Q: The target is a DUF4833 domain-containing protein from unclassified Acidobacteriota, possibly just one domain of it.

Target sequence: MRFKIILLLASPILMRAPDKQLFIIERTTNGNVVHYDAHLDGSGHLDPREPVIVYWTMGSANGKRQALNFLERTRAYGIHLRTKSPSHYVLTVVSQKRVEIEVYEEDGQVRAETTIDGHRAYLQKIFANIDSSFLLPKVNYVELFGTDVMSGINCSQKILPD

Starting minibinder: PTLEDYLSELSPEQRESFHMVREQAEIIKAHIDKNEYLEQSISILENSLAKAAPHAKKNQAVKRLYDFMLALYKEAKKKAQ

Backbone model:
């Protein structure tokens, strides 16, 4: 008696290096979240053509990814990047020019580091308190949240607009 | 009354928002005219129309912007079918 061996053909998965979340922006109004992910090349290193990608996840139904529109990219949640050295970038969110975020590779990981309340910290989240009663949101303040690089203790800092 | 008269009823921050949204709508018009990025344009216009609707009742500059965006939305939907 011969068994028919059913070969379960696993679909070949074309694996690109996975993106890694650096930090997010949350806002007062809803569950929509802006993600800032490290964009890695096939070797697992920051891709110098686009080291960080930015997109929404929608808090309604299934959390679907959505690209930033023109105003969101150019005036609110987009980024400026400059190269400080190989695999080391300085990122600013276009609406928060005073907050410089260092993005770099360390020990096989990508880190996002900024100053929070006078201390070096791994940035986790920016919260934007917004008034959305007109055509576009108005930011009343932002708050940075992260973990102190030295102590590992949670830290935060509120930043008022100019 | 002119467009400038109606805009003067808005705060400086509201006027800036008005001009930014109008700029986005002009970019979208150019895309629609070229038959490009129709689905993206529809999505943006749906959101902008929803945000503008309650204010269009109170301010004629916003009403004119709303009507412009609504016309763009209808054209994009027609071209995307």
């Amino acid at each position: 008696m011969r068994f028919k061996i059913i070969l379960l053909l696993a679909s070949p998965i074309l694996m690109r290096a996975p993106d890694k979340q650096l930090f997010i922006i949350e806002r007062t109004t809803n569950g929509n979240v802006v993600h800032y992910d490290a964009h890695l090349d096939g070797s697992g290193h920051l891709d110098p053509r686009e080291p960080v990608i930015v997109y929404w996840t929608m808090g309604s139904a299934n959390g679907k990814r959505q690209a930033l529109n023109f105003l969101e990219r150019t005036r609110a949640y987009g980024i400026h990047l400059r190269t400080k050295s190989p695999s080391h970038y300085v990122l600013t969110v276009v609406s928060q020019k005073r907050v410089e975020i260092e993005v770099y590779e360390e020990d096989g990981q990508v880190r996002a580091e900024t100053t929070i309340d006078g201390h070096r910290a791994y940035l986790q989240k920016i919260f934007a308190n917004i008034d959305s009663s007109f055509l576009l949101p108005k930011v009343n303040y932002v708050e940075l949240f992260g973990t102190d690089v030295m102590s590992g203790i949670n830290c935060s800092q509120k930043i008022l607009p100019d | 009354p002119t467009l400038e008269d109606y805009l003067s009823e808005l705060s400086p921050e509201q006027r800036e928002s008005f001009h930014m949204v109008r700029e986005q709508a002009e970019i979208i018009k150019a895309h629609i005219d070229k038959n490009e990025y129709l689905e993206q344009s529809i999505s943006i216009l749906e959101n902008s129309l929803a945000k503008a609707a309650p204010h269009a009742k109170k301010n004629q500059a916003v009403k004119r912007l709303y009507d412009f965006m609504l016309a763009l939305y209808k054209e994009a939907k027609k071209k995307a079918q």

A: All structures and binding changes here come from computation, and none has been checked by measurement.

Q: The first round makes Q14E and I27L in the binder's second helix. Q14 rests against target F134, while I27 only grazes target F70. What happens?

A: Predicted affinity rises, and this becomes the current lead. E14 keeps the F134 contact, and L27 settles against F70. Leucine branches farther from the backbone and may reach the ring more easily, though neither change is tested alone.

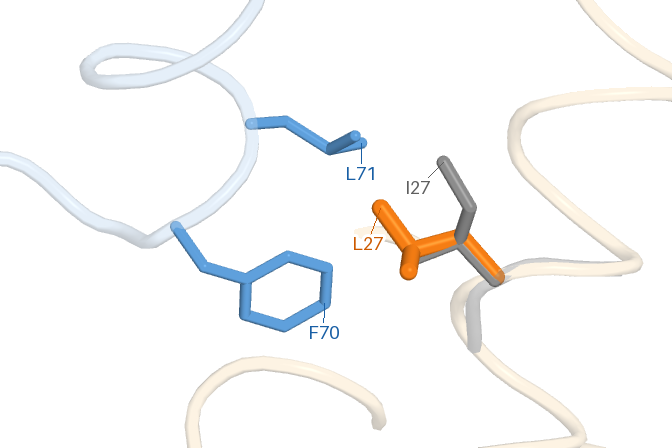
I27L beside target F70 and L71, with the old side chain gray, the new one orange and target residues blue. In every panel, a dashed line is a polar contact in that particular model; some don't hold up in repeat predictions, and the text doesn't count them.

Q: What about D33E in the second helix and S43E in the third? Neither original residue touches the target consistently.

A: The pair gives a predicted loss, so the current lead stands. Neither glutamate finds a steady partner, and the contacts leave the loss unexplained.

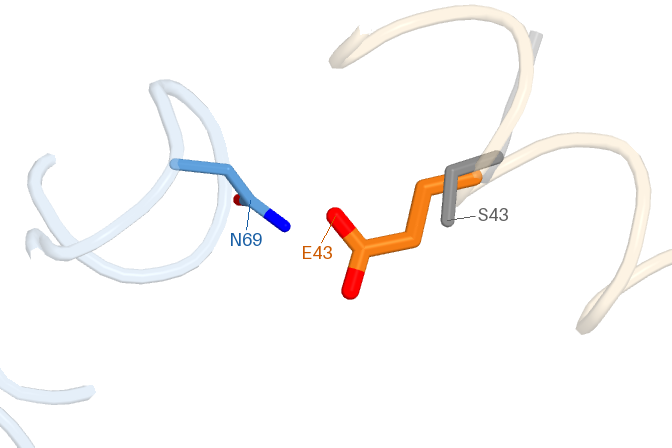
S43E with target N69.

Q: Next come E14D and E23Q, both in the second helix. E14 lies against target F134, and E23 brushes target R75.

A: Predicted affinity falls sharply, and both are dropped. D14 still meets F134, but Q23 has no steady contact. Binder S17 and M20 pick up target L136 and R75 respectively, while binder I28, H31 and Y37 all leave target F70. The binder seems to shift at the expense of that hydrophobic cluster.

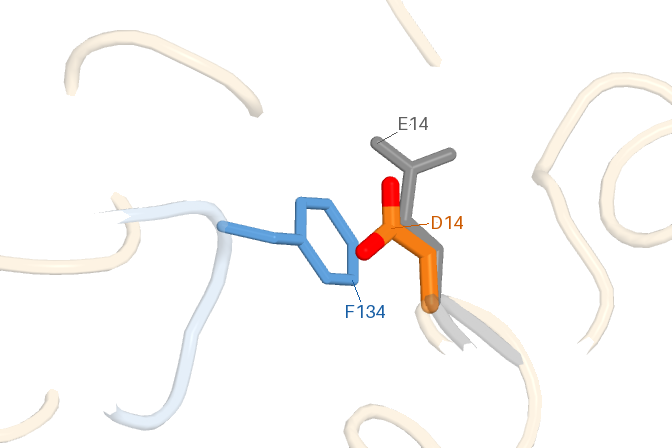
E14D with target F134.

Q: How do P1M and Q40E fare? P1, at the binder's tip, has no lasting contact. Q40, in the third helix, lies against target N69 and F70 and hydrogen-bonds to the F70 backbone.

A: The calculation favors them, and both enter the current lead. E40 keeps those contacts and adds a salt bridge to target R73, while M1 stays unengaged. The charge pair may help, but this round cannot separate the two changes.

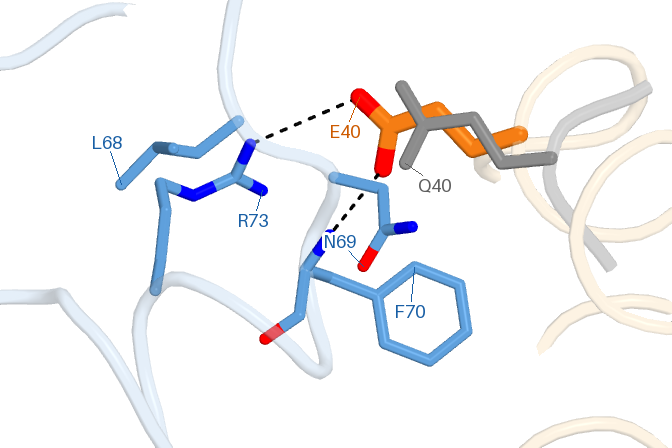
Q40E with target L68, N69, F70 and R73.

Q: Now take F18Q in the second helix and A52D in the third. F18 presses on target L135, which A52 just skims.

A: This is a large predicted loss, and the current lead is kept. No reliable bound arrangement emerges. Polar or charged groups beside a leucine could shed water without finding partners, and either change might be responsible.

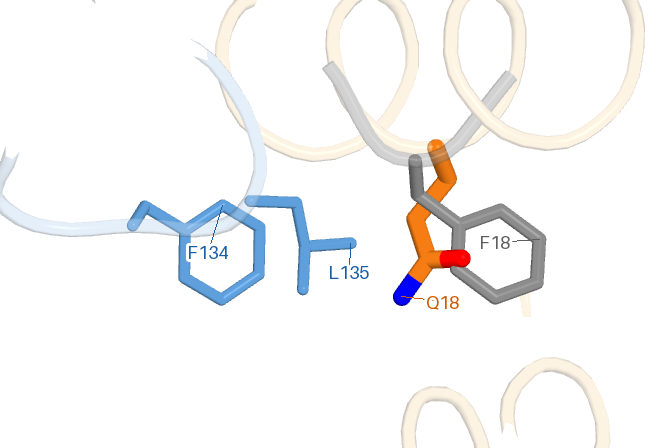
F18Q with target F134 and L135.

Q: And L10F with N47S? L10, in a loop, leans on target F134. N47, in the third helix, has no regular target partner.

A: Predicted affinity is essentially unchanged, so neither is adopted. F10 also leans on F134, and S47 stays free. A ring apparently offers little over leucine here.

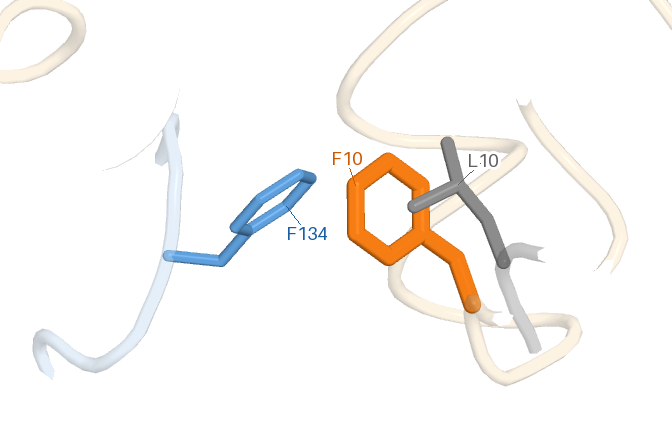
L10F with target F134.

Q: This round puts E40P, A52V and H55F into the third helix. E40 engages target N69, F70 and R73, A52 grazes target L135, and H55 contacts target F134.

A: The variant is predicted to bind far worse and is set aside. Its placement on the target is uncertain. Proline lacks a backbone amide hydrogen and could distort the helix, while the two bulkier side chains might crowd their neighbors.

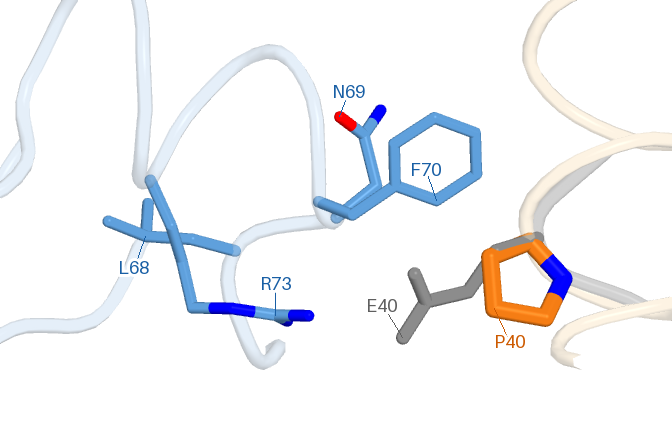
E40P with target L68, N69, F70 and R73.

Q: What of E23M and L65F? In the current lead, E23 forms a salt bridge with target R75, and L65, in the fourth helix, lightly touches target L135.

A: The calculation strongly disfavors the pair, leaving the current lead in place. There is no trustworthy complex to inspect. Methionine cannot pair with arginine's charge, and phenylalanine may be too large at 65, but the cause is unresolved.

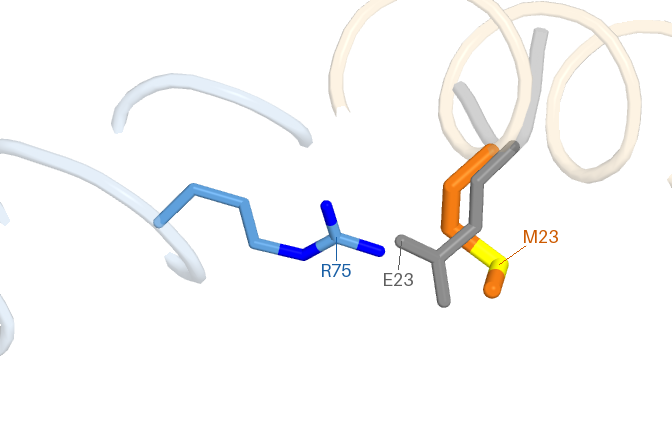
E23M with target R75.

Q: Suppose H31A is combined with E40Q. H31, in the second helix, sits against target F70. E40 touches target N69 and F70 and pairs with R73.

A: Predicted binding holds about level, and the current lead stays. A31 still reaches F70, and Q40 keeps everything except the salt bridge. Binder L27 moves from F70 to target L71 and R75, I28 leaves F70, and E13 loses its bridge to target K138. Binder S17 gains a hydrogen bond to the target's L136 backbone. These trades may cancel, and the R73 bridge looks dispensable.

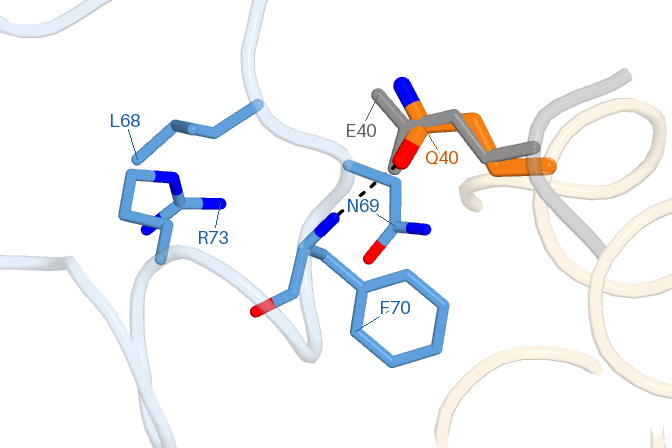
E40Q with target L68, N69, F70 and R73.

Q: How about E14G and M20V in the second helix, where E14 contacts target F134 and M20 contacts target L136?

A: The calculation sees little difference, and neither is carried forward. V20 still meets L136, G14 hardly reaches F134, and binder F18 slips off target L135. The side-chain contacts at 14 and 18 may therefore contribute only modestly.

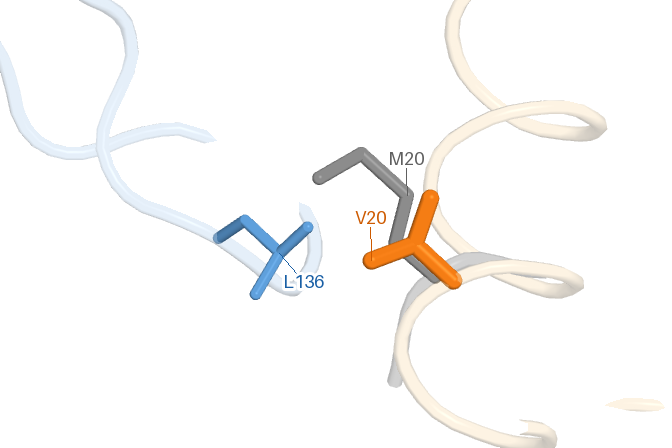
M20V with target L136.

Q: Consider F18Y, E23P and E40M. F18 rests on target L135, E23 pairs with target R75, and E40 engages target N69, F70 and R73.

A: A steep predicted loss follows, so all three are discarded. The complex cannot be modelled with confidence. Proline within the second helix is a plausible cause, although the added hydroxyl at 18 and the loss of polarity at 40 could also matter.

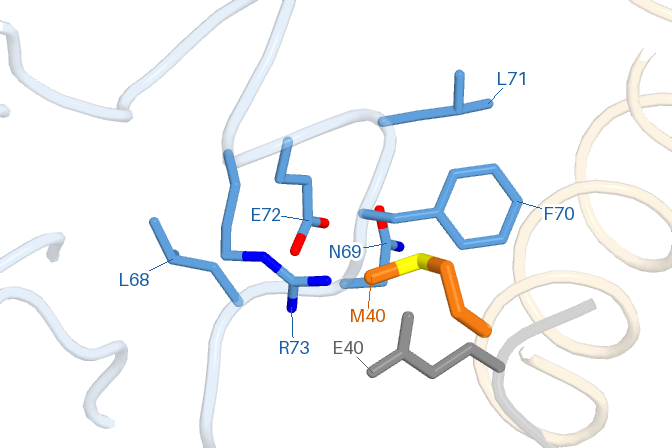
E40M with target residues L68 through R73.

Q: What do L10I, E13Y and E40R do? L10 touches target F134, E13 in the second helix bridges to target K138, and E40 has its contacts with target N69, F70 and R73.

A: Predicted affinity falls a long way, and the current lead remains. I10 barely reaches F134. Y13 lies against K138 and hydrogen-bonds to the target backbone at L136, P137 and K138, and binder S17 and M20 add contacts. But R40 trades its old partners for a hydrogen bond to the target's L68 backbone, and binder I28, H31 and Y37 again lose F70. Repulsion between R40 and R73 may push that end away.

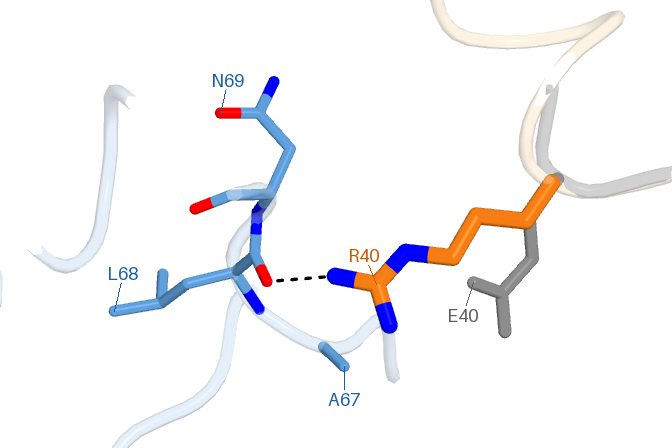
E40R with target A67, L68 and N69.

Q: Then there are E13K and F18A. E13 pairs with target K138, and F18 sits on target L135.

A: The result is neither a clear predicted gain nor a loss, and the current lead is retained. K13 has no steady contact, and A18 only skims L135. Neither the bridge nor the ring seems essential, which casts suspicion on A52D in the earlier F18Q round.

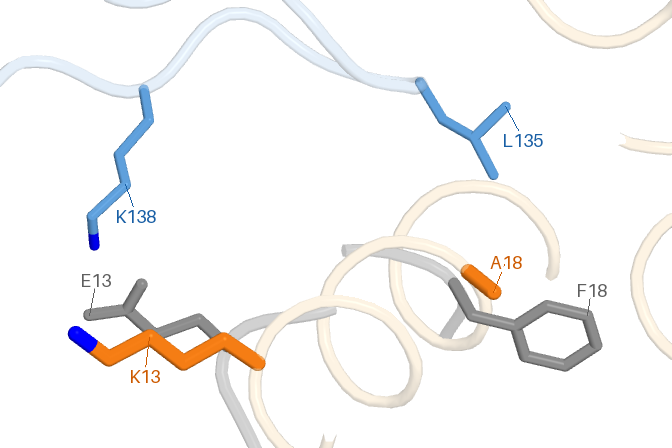
E13K and F18A with target L135 and K138.

Q: How about Q24N, S41A and F68Y, in the second, third and fourth helices? Q24 contacts target L71, S41 brushes target F70, and binder F68 has no steady target contact.

A: This design is predicted to bind better and becomes the current lead. N24 keeps L71 and hydrogen-bonds to target R75, while binder E23 loses its bridge to that arginine. A41 nestles against F70, Y68 stays unengaged, and binder S17 bonds to the target's L136 backbone. The shorter amide may suit R75, and alanine both favors helices and suits a nonpolar ring, but no single change can take the credit.

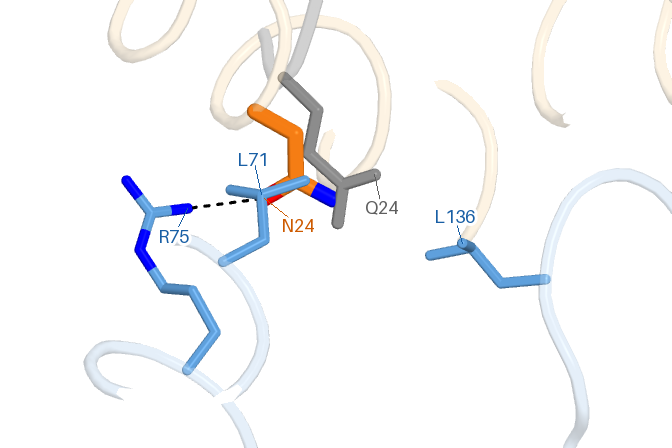
Q24N with target L71, R75 and L136.

Q: What happens with E14Q, Y37H and E40Q? E14 touches target F134, Y37 in a loop touches target F70, and E40 engages target N69, F70 and R73.

A: Predicted affinity scarcely moves, and the current lead stands. All three keep their contacts, apart from the R73 salt bridge. This again suggests that the charge at 40 adds little, and the same may hold at 14.

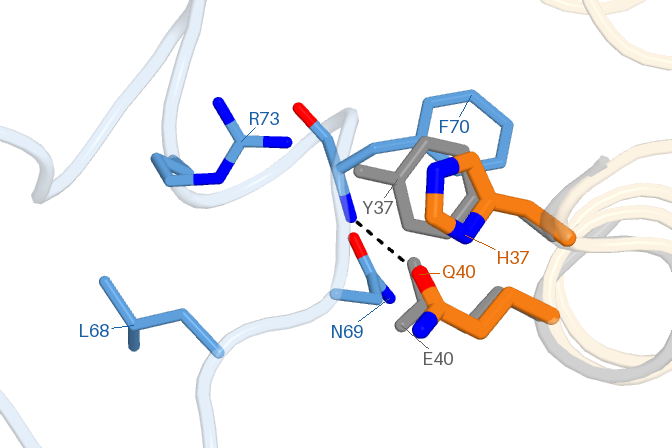
E40Q and Y37H with target L68, N69, F70 and R73.

Q: Which design comes out best overall?

A: The one carrying P1M, Q14E, Q24N, I27L, Q40E, S41A and F68Y. It is predicted to bind far better than the start, with a confidently modelled interface.

Final sequence: MTLEDYLSELSPEERESFHMVRENAELIKAHIDKNEYLEEAISILENSLAKAAPHAKKNQAVKRLYDYMLALYKEAKKKAQ

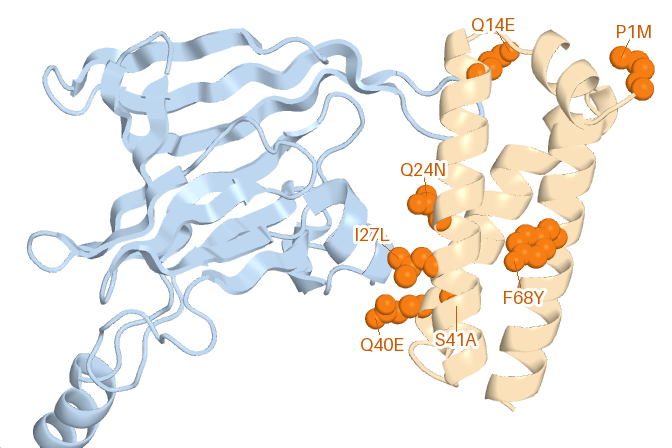
The final complex, with the target pale blue, the binder pale orange and side chains that differ from the start as orange spheres.

Q: So what does this target want from a binder?

A: The predictions favor covering two hydrophobic patches. Target F70 is surrounded by binder L27, I28, H31, Y37, E40, A41 and I44, which supply aliphatic and ring surfaces. Both large predicted losses with interpretable structures lose part of this cluster. At the other patch, binder L10, E14, S17 and H55 meet target F134, while F18, M20 and V21 cover L135 and L136. This side tolerates F10, A18 and V20 in the combinations tried.

Polar groups line these patches. The best design has asparagine at 24 for target R75, serine at 17 for the L136 backbone and lysine at 51 for target S132. Glutamate or glutamine suits position 40, bonding to the F70 backbone. No single salt bridge appears indispensable.

The calculation disfavors designs with helical prolines at 23 or 40, arginine at 40, or larger residues at 52 or 65 near target L135. Every replacement of E23 also accompanies a large predicted loss, so glutamate is the cautious choice there. All these changes come in combinations, so their individual effects remain inferences.